Side-chain replacements in a nanobody directed at a ketosteroid isomerase

The site on this Bacteroidota ketosteroid isomerase posed a mixed chemical problem. Its aromatic and aliphatic side chains lay close to aspartates and glutamates, so a binder had to cover nonpolar surface while leaving the carboxylates either solvated or paired. Every structure here was modelled, and every effect on binding was predicted by computation rather than measured.

Target sequence, possibly a single domain of the protein: MRDQSTIIERLIQAAYSGFNTRNINSVLSLVHPDIHWPKAFEGGYVNGRKEVETYWTRQWSEINPIVKTLAIKELEDGRVEVLVYQLVKDLEGNVIFDDNVKHIYEIRDELLFKMVIED

Starting nanobody (VHH): QVQLVESGGGLVQAGDSLRLSCAASGRSYDYIAMAWFRQAPGKEREFVAAIVAMTGTTYYADSVRGRFTISKDNAKNTVNLRMNSLKSEDTAIYYCAAASSYRRDTVPLIEKYDYWGQGTQVTVSS

Folding the sequences together gives this model.
């Protein structure tokens, strides 16, 4: 029998795999229809699958972000903290961002519902 | 082309507060990190504070920690430095700087900042 932490880990790893391979349909299937997602370098948020699709498609045309899960931790309030190594290059291969960050998720119906980027 | 324009400098008395602003133009990827540096007469330019666009993470030199606050106003595309409890040793030209790349361990390193404003004078009299 799978437990809840295994389901959460598989969801996160599948979402990041889809993101890293630019498989837009795969990653969109893992987010909630009412997803709330931050615009990492621009400020503000996008809401819903349509806006997230537009945002990620544009992002991938401008930069080459890669995320690697280092650790996953359930917080006391039920949110999920993912420690992430994030390497972002421009399309010419120059490094833009190279550091660890935290992705803090709210998960609803086994889908990604909200994300916040923290240090 | 990125342009950085500082404002808010002036003459104040010790203990006063002052707010510096830096207006940025250009692509968001040209200012992944934004910082304030300062240069006092006869001294090298030194790091004061920085803010990272993605996380909002802030960094401070030890000499200003607890007195200065860096923040970003997304609506105005400005970075601000709120300077409280000013001392005579805070007297300097303050420079806004921006970097198109970010690593945590290079934030205070002057050579990692690609774009610079012309500076604004802050003078703290006793």
């Amino acid at each position: 029998m799978r437990d809840q932490s295994t389901i959460i880990e598989r969801l996160i790893q599948a979402a990041y795999s889809g993101f890293n391979t630019r498989n837009i349909n795969s990653v969109l299937s893992l987010v909630h229809p009412d997803i709330h997602w931050p615009k990492a370098f621009e400020g503000g948020y996008v809401n819903g699958r349509k806006e997230v699709e537009t945002y990620w498609t544009r992002q991938w045309s401008e930069i080459n972000p890669i995320v690697k899960t280092l650790a996953i931790k359930e917080l006391e309030d039920g949110r999920v903290e993912v420690l992430v190594y994030q390497l972002v290059k421009d399309l010419e291969g120059n490094v833009i961002f190279d550091d660890n960050v935290k992705h803090i998720y709210e998960i609803r119906d086994e889908l990604l519902f909200k994300m916040v980027i923290e240090d | 082309q990125v342009q950085l324009v500082e404002s808010g400098g002036g003459l104040v008395q010790a203990g006063d507060s002052l707010r510096l602003s830096c207006a940025a133009s250009g692509r968001s990827y040209d200012y992944i990190a934004m910082a304030w540096f300062r240069q006092a007469p006869g001294k090298e330019r030194e790091f004061v504070a920085a803010i990272v666009a993605m996380t909002g993470t802030t960094y401070y030199a030890d000499s200003v920690r607890g007195r200065f606050t860096i923040s970003k106003d997304n609506a105005k595309n400005t970075v601000n430095l709120r300077m409280n409890s000013l001392k005579s040793e805070d007297t300097a030209i303050y420079y806004c700087a921006a970097a198109s790349s970010y690593r945590r361990d290079t934030v205070p390193l002057i050579e990692k900042y690609d774009y610079w404003g012309q500076g604004t004078q802050v003078t703290v009299s006793s």

Residues were numbered sequentially along each chain, without an antibody numbering scheme. In the starting model, Y29 and I32 of the binder's CDR1 and M54 of its CDR2 met target F41. CDR3 ran along target residues I96 to D99, while binder T57 and R104 both reached target D119. Each mutant was made from, and compared with, the best design so far, termed the template.

(1) With T55N in CDR2, the modelled complex seemed more loosely bound. The threonine had rested against target V101, and the asparagine kept this contact while also reaching D119. However, target D119 lost its packing with binder T57 and its salt bridge with binder R104, and binder Y29 lost its hydrogen bond to target E62. The amide may have disturbed the existing partners of D119. T55 was retained.

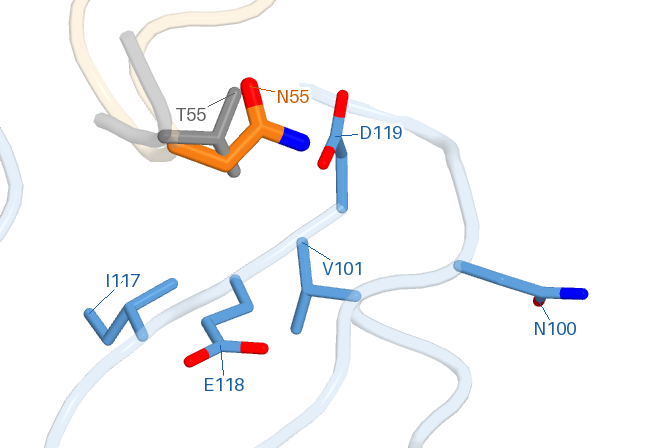
T55N is shown with the old side chain in gray, the new one in orange and target residues, including V101 and D119, in blue. Each close-up shows one of several predicted models, with close polar atoms joined by dashes; the text follows the consensus of the predictions, so the two can differ.

(2) The M54I change in CDR2 was predicted to hurt binding. Methionine had contacted target A40, F41, Q86, F97 and I117, and isoleucine kept all of these except Q86. Both side chains are hydrophobic, which suggested that the long, flexible methionine fitted this largely nonpolar patch better than a shorter, β-branched residue. M54 was retained.

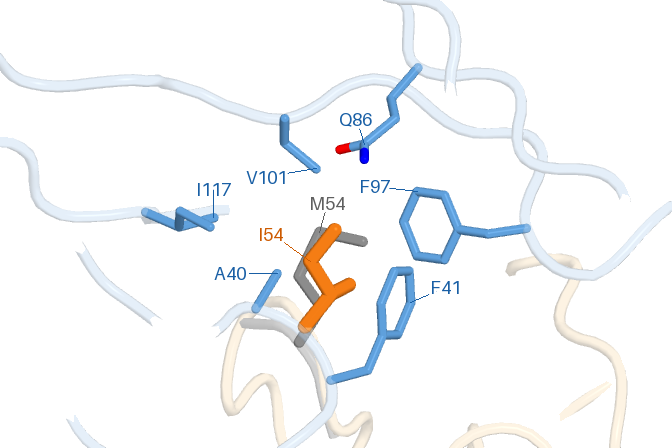
M54I is shown with target A40, F41, Q86, F97 and I117.

(3) With Y31R in CDR1, the predicted association with the target seemed to improve. Neither tyrosine nor arginine made a persistent contact with the target, so direct interactions did not explain the gain. A longer-range attraction between the added positive charge and the acidic site was possible but unproven. This mutant became the template.

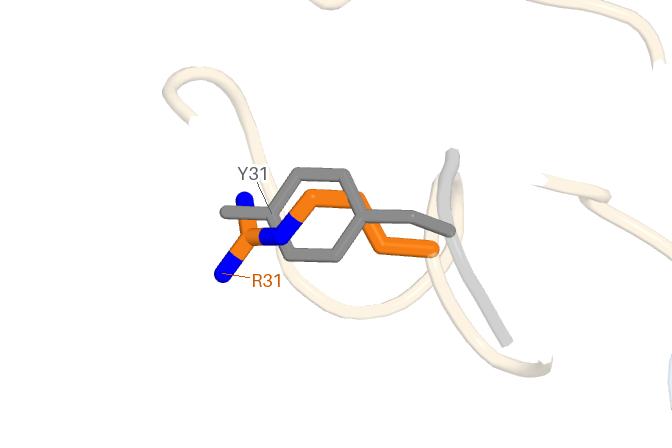
Y31R is shown alone, with no target residue near enough to be drawn.

(4) The affinity of the CDR3 mutant S100T was estimated to be close to that of the template. Serine and threonine each only grazed target I96, so the added methyl group apparently found little to cover. Binder T55 lost contact with target V101 and E118 at no evident cost. The template was unchanged.

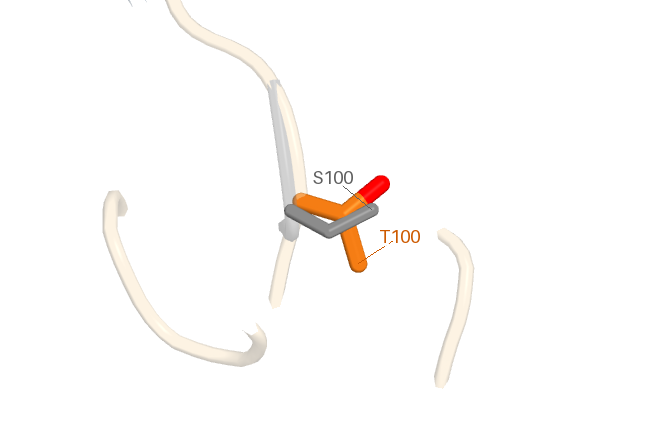
S100T is shown without target residues, none being within drawing range.

(5) With R104N in CDR3, the computed complex seemed less tightly bound. The arginine had lain against target D99 and formed salt bridges with both D99 and D119, whereas asparagine made only marginal contact with D99. Binder T55 also lost contact with target E118. A short, neutral amide presumably lacked the reach and charge to engage these carboxylates. R104 was retained.

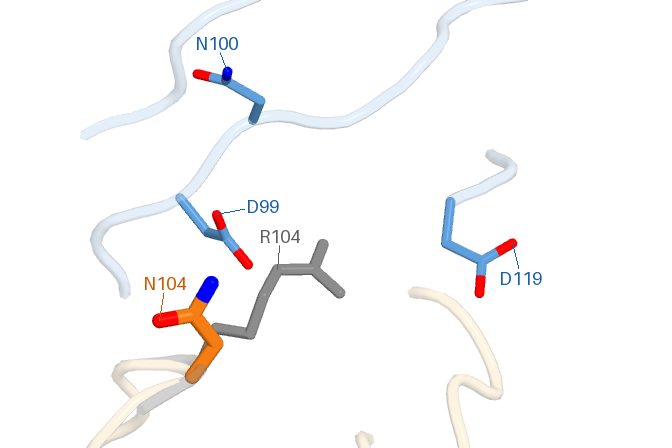
R104N is shown with target D99, N100 and D119.

(6) The S101P change in CDR3 was expected to impair binding. Serine had sat against target I96, but proline only brushed V95 and I96. Binder R104 gained hydrogen bonds to target D99 and the backbone of target N100, while binder T55 lost contact with target V101. Proline restricts the main chain and may have shifted the loop into a poorer fit despite the new bonds. S101 was retained.

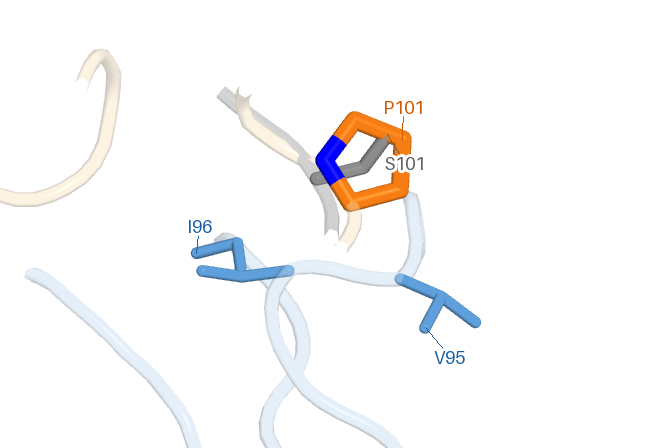
S101P is shown with target V95 and I96.

(7) With I32K in CDR1, the modelled association seemed to deteriorate sharply. Isoleucine had packed against target F41 and I96. Lysine kept both contacts, reached F97 and formed a hydrogen bond to the I96 backbone, and binder T55 gained contact with target I117. However, binder M54, T55 and S101 lost their contacts with target Q86, V101 and I96, respectively. The longer side chain may have displaced its neighbours, and burying a charge among nonpolar groups could have added to the cost. I32 was retained.

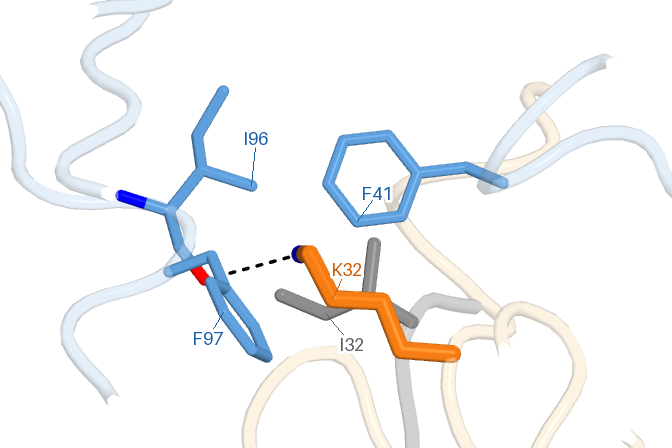
I32K is shown with target F41, I96 and F97.

(8) The affinity of the I32M mutant was estimated to be far lower than that of the template. Methionine likewise added target F97 to the F41 and I96 contacts. Binder Y29 lost its hydrogen bond to target E62, binder Y102 its main-chain bond to target D98, and binder T55 its contact with target E118. Because this replacement was uncharged, charge alone could not account for both results at position 32. The compact, branched shape of isoleucine was the likelier requirement, and it was kept.

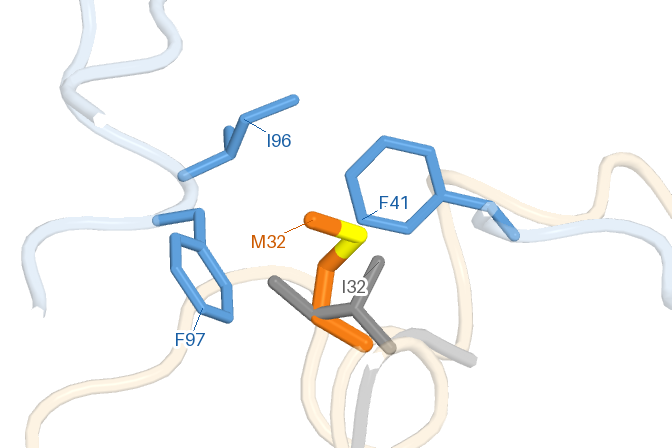
I32M is shown with target F41, I96 and F97.

(9) With S28F in CDR1, the predicted complex seemed about as tightly bound as before. Serine already contacted target F41 and E42, and phenylalanine met the same residues, while binder T55 lost contact with target E118. The position apparently had room for a ring but offered it no new partner. The template was unchanged.

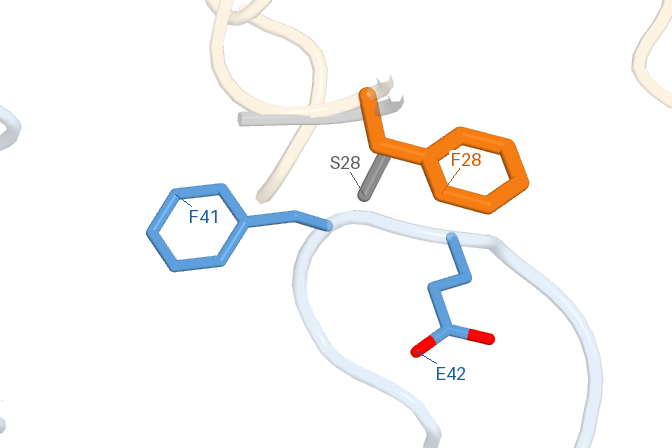
S28F is shown with target F41 and E42.

(10) The R104S change was computed to weaken binding. Serine barely reached target D99 and replaced neither of the arginine's salt bridges to D99 and D119. The agreement with R104N supported the inference that this CDR3 position needed a long, positively charged side chain, although length and charge were not tested separately. R104 was again retained.

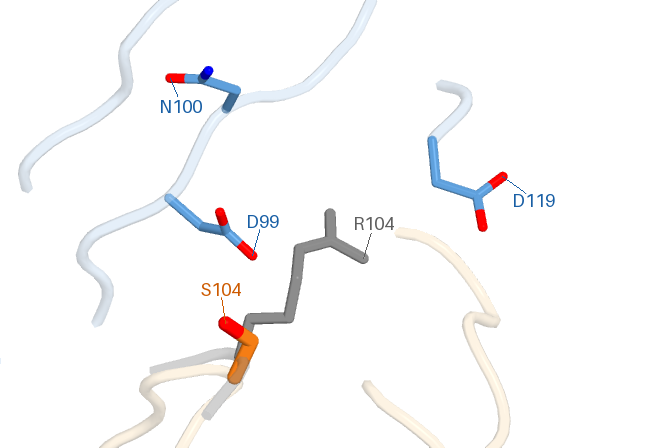
R104S is shown with target D99, N100 and D119.

(11) With S100N, the predicted association seemed to hold. Like serine and threonine at this CDR3 position, asparagine made only glancing contact with target I96. Binder R104 no longer packed against target D99 but kept its salt bridges. Binder position 100 thus appeared peripheral and tolerant of small polar residues. The template was unchanged.

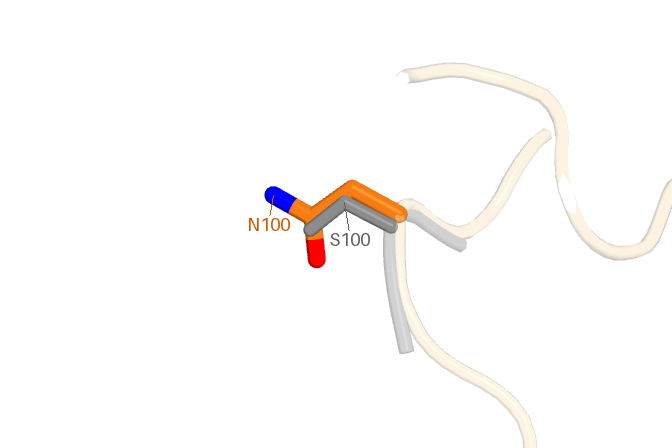
S100N is shown on its own, as no target residue lies close enough to be drawn.

(12) The affinity of the CDR3 mutant Y102D was estimated to be much lower than that of the template. Tyrosine had formed main-chain hydrogen bonds with target I96 and D98, packed against F97 and D99, and hydrogen-bonded to D99. Aspartate kept only the I96 bond and the F97 contact. Binder Y29 exchanged target F41 for I96, and binder R104 gained a hydrogen bond to the backbone of target N100. Loss of the phenolic ring probably weakened the pairing with the target strand, and repulsion from its aspartates may have contributed. Y102 was retained.

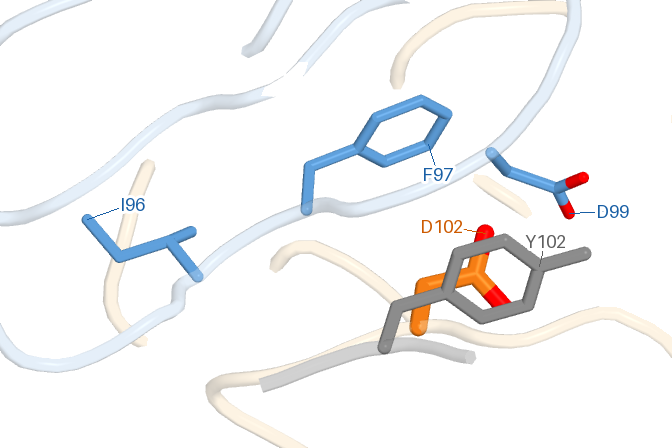
Y102D is shown with target I96, F97 and D99.

(13) With Y29N in CDR1, the modelled complex seemed more weakly bound. Asparagine preserved the hydrogen bond to target E62 but lost the tyrosine's packing against F41, E62 and I63. Binder Y102 also lost its main-chain bond to target D98, and binder R104 its packing against target D99. The hydrogen bond alone appeared insufficient without the ring's broad contact surface. Y29 was retained.

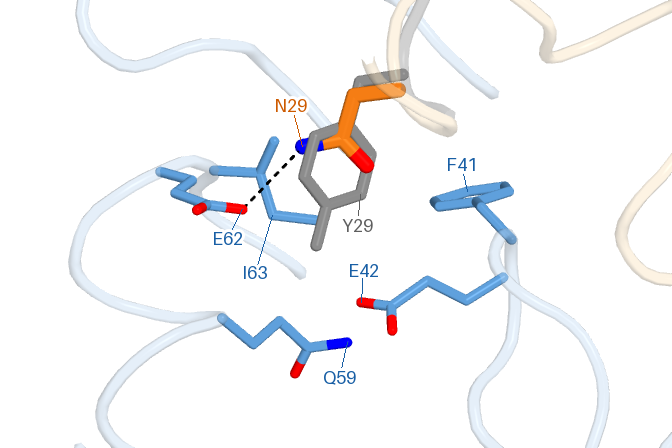
Y29N is shown with target F41, E42, Q59, E62 and I63.

(14) The A53W change in CDR2 was predicted to help binding. Alanine had lightly touched target A40 and F41, and tryptophan touched F41 and E42 just as lightly. Binder R31 gained a hydrogen bond to the backbone of target F41. Meanwhile, binder R104 lost its packing against target D99 and its salt bridge with D119, and binder T55 lost contact with target E118. The indole may have acted indirectly by positioning R31, but the contacts did not fully explain the gain. This mutant became the template.

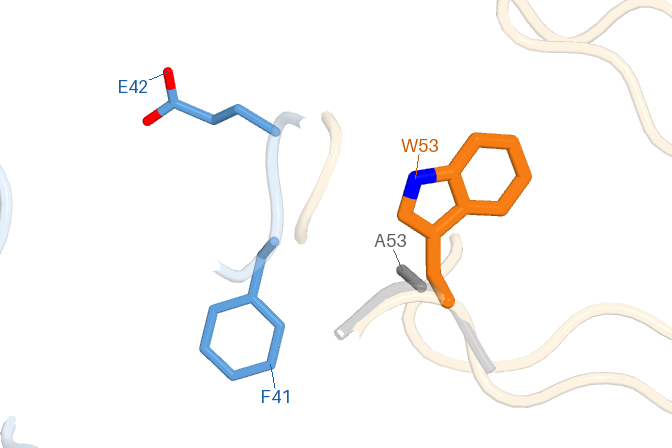
A53W is shown with target F41 and E42.

(15) With Y102S, the computed association seemed to deteriorate greatly. Like aspartate, serine kept the main-chain bond to target I96 and the contact with F97, but lost the D98 bond and all contact with D99. Since serine is neutral, repulsion was not needed to explain a large loss at this CDR3 position, and removal of the tyrosine ring with its distal hydroxyl was the likely common cause. Y102 was again retained.

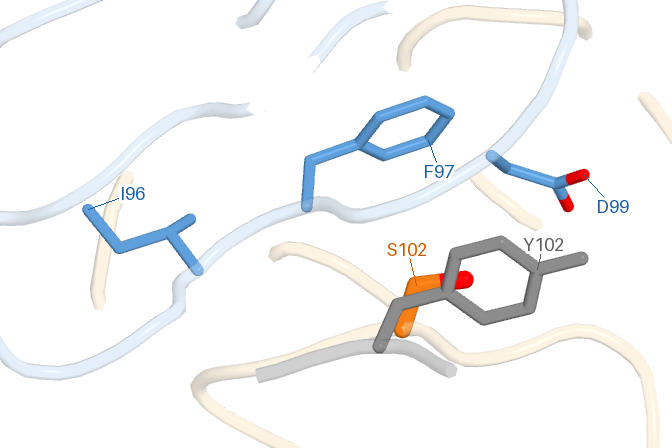
Y102S is shown with target I96, F97 and D99.

(16) The affinity of the CDR2 mutant T57R was estimated to be higher than that of the template. Threonine had packed against target D119 and hydrogen-bonded to it. Arginine kept the packing and replaced that bond with a salt bridge. It probably supplied the charged partner that D119 had lost from binder R104 when A53W was introduced. This replacement was carried forward.

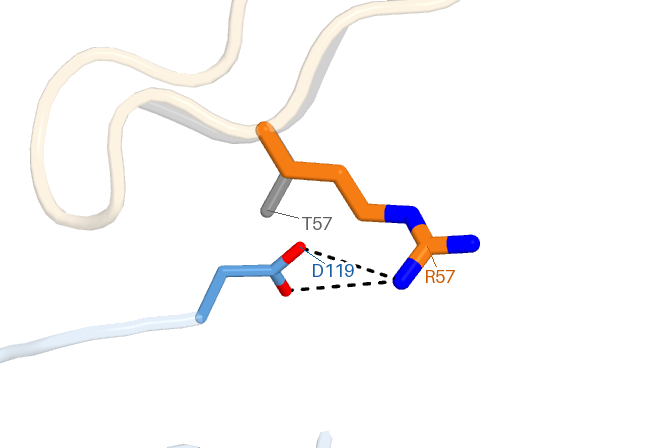
T57R is shown with target D119.

The best design overall was Y31R+A53W+T57R. It was predicted to bind far better than the starting nanobody, and its interface was modelled with confidence.

Final sequence: QVQLVESGGGLVQAGDSLRLSCAASGRSYDRIAMAWFRQAPGKEREFVAAIVWMTGRTYYADSVRGRFTISKDNAKNTVNLRMNSLKSEDTAIYYCAAASSYRRDTVPLIEKYDYWGQGTQVTVSS

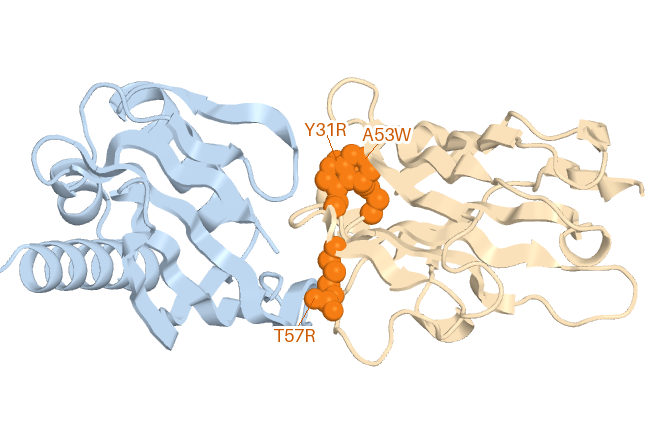
The final complex is shown with the target in pale blue, the binder in pale orange and the side chains that differ from the start as orange spheres.

Taken together, the predictions favored a closely fitted nonpolar core on the binder: compact I32 against target F41 and I96, flexible M54 spanning target A40, F41, Q86, F97 and I117, and aromatic Y29 over target F41, E62 and I63. They also favored tyrosine at binder position 102, where the main chain paired with target I96 and D98 and the side chain engaged F97 and D99. Around this core, the target's aspartates were matched with arginines: binder R57 with D119, R104 with D99, and the unvaried R103 with D98. Binder R31 and W53 were favored near target F41 for less certain reasons, whereas positions 28 and 100 tolerated the replacements tried. The predictions argued against longer, unbranched side chains at binder position 32, small residues in place of Y29, Y102 or R104, isoleucine at 54, asparagine at 55 and proline at 101. Added contacts were not favored when they came at the expense of those made by neighbouring residues of the core.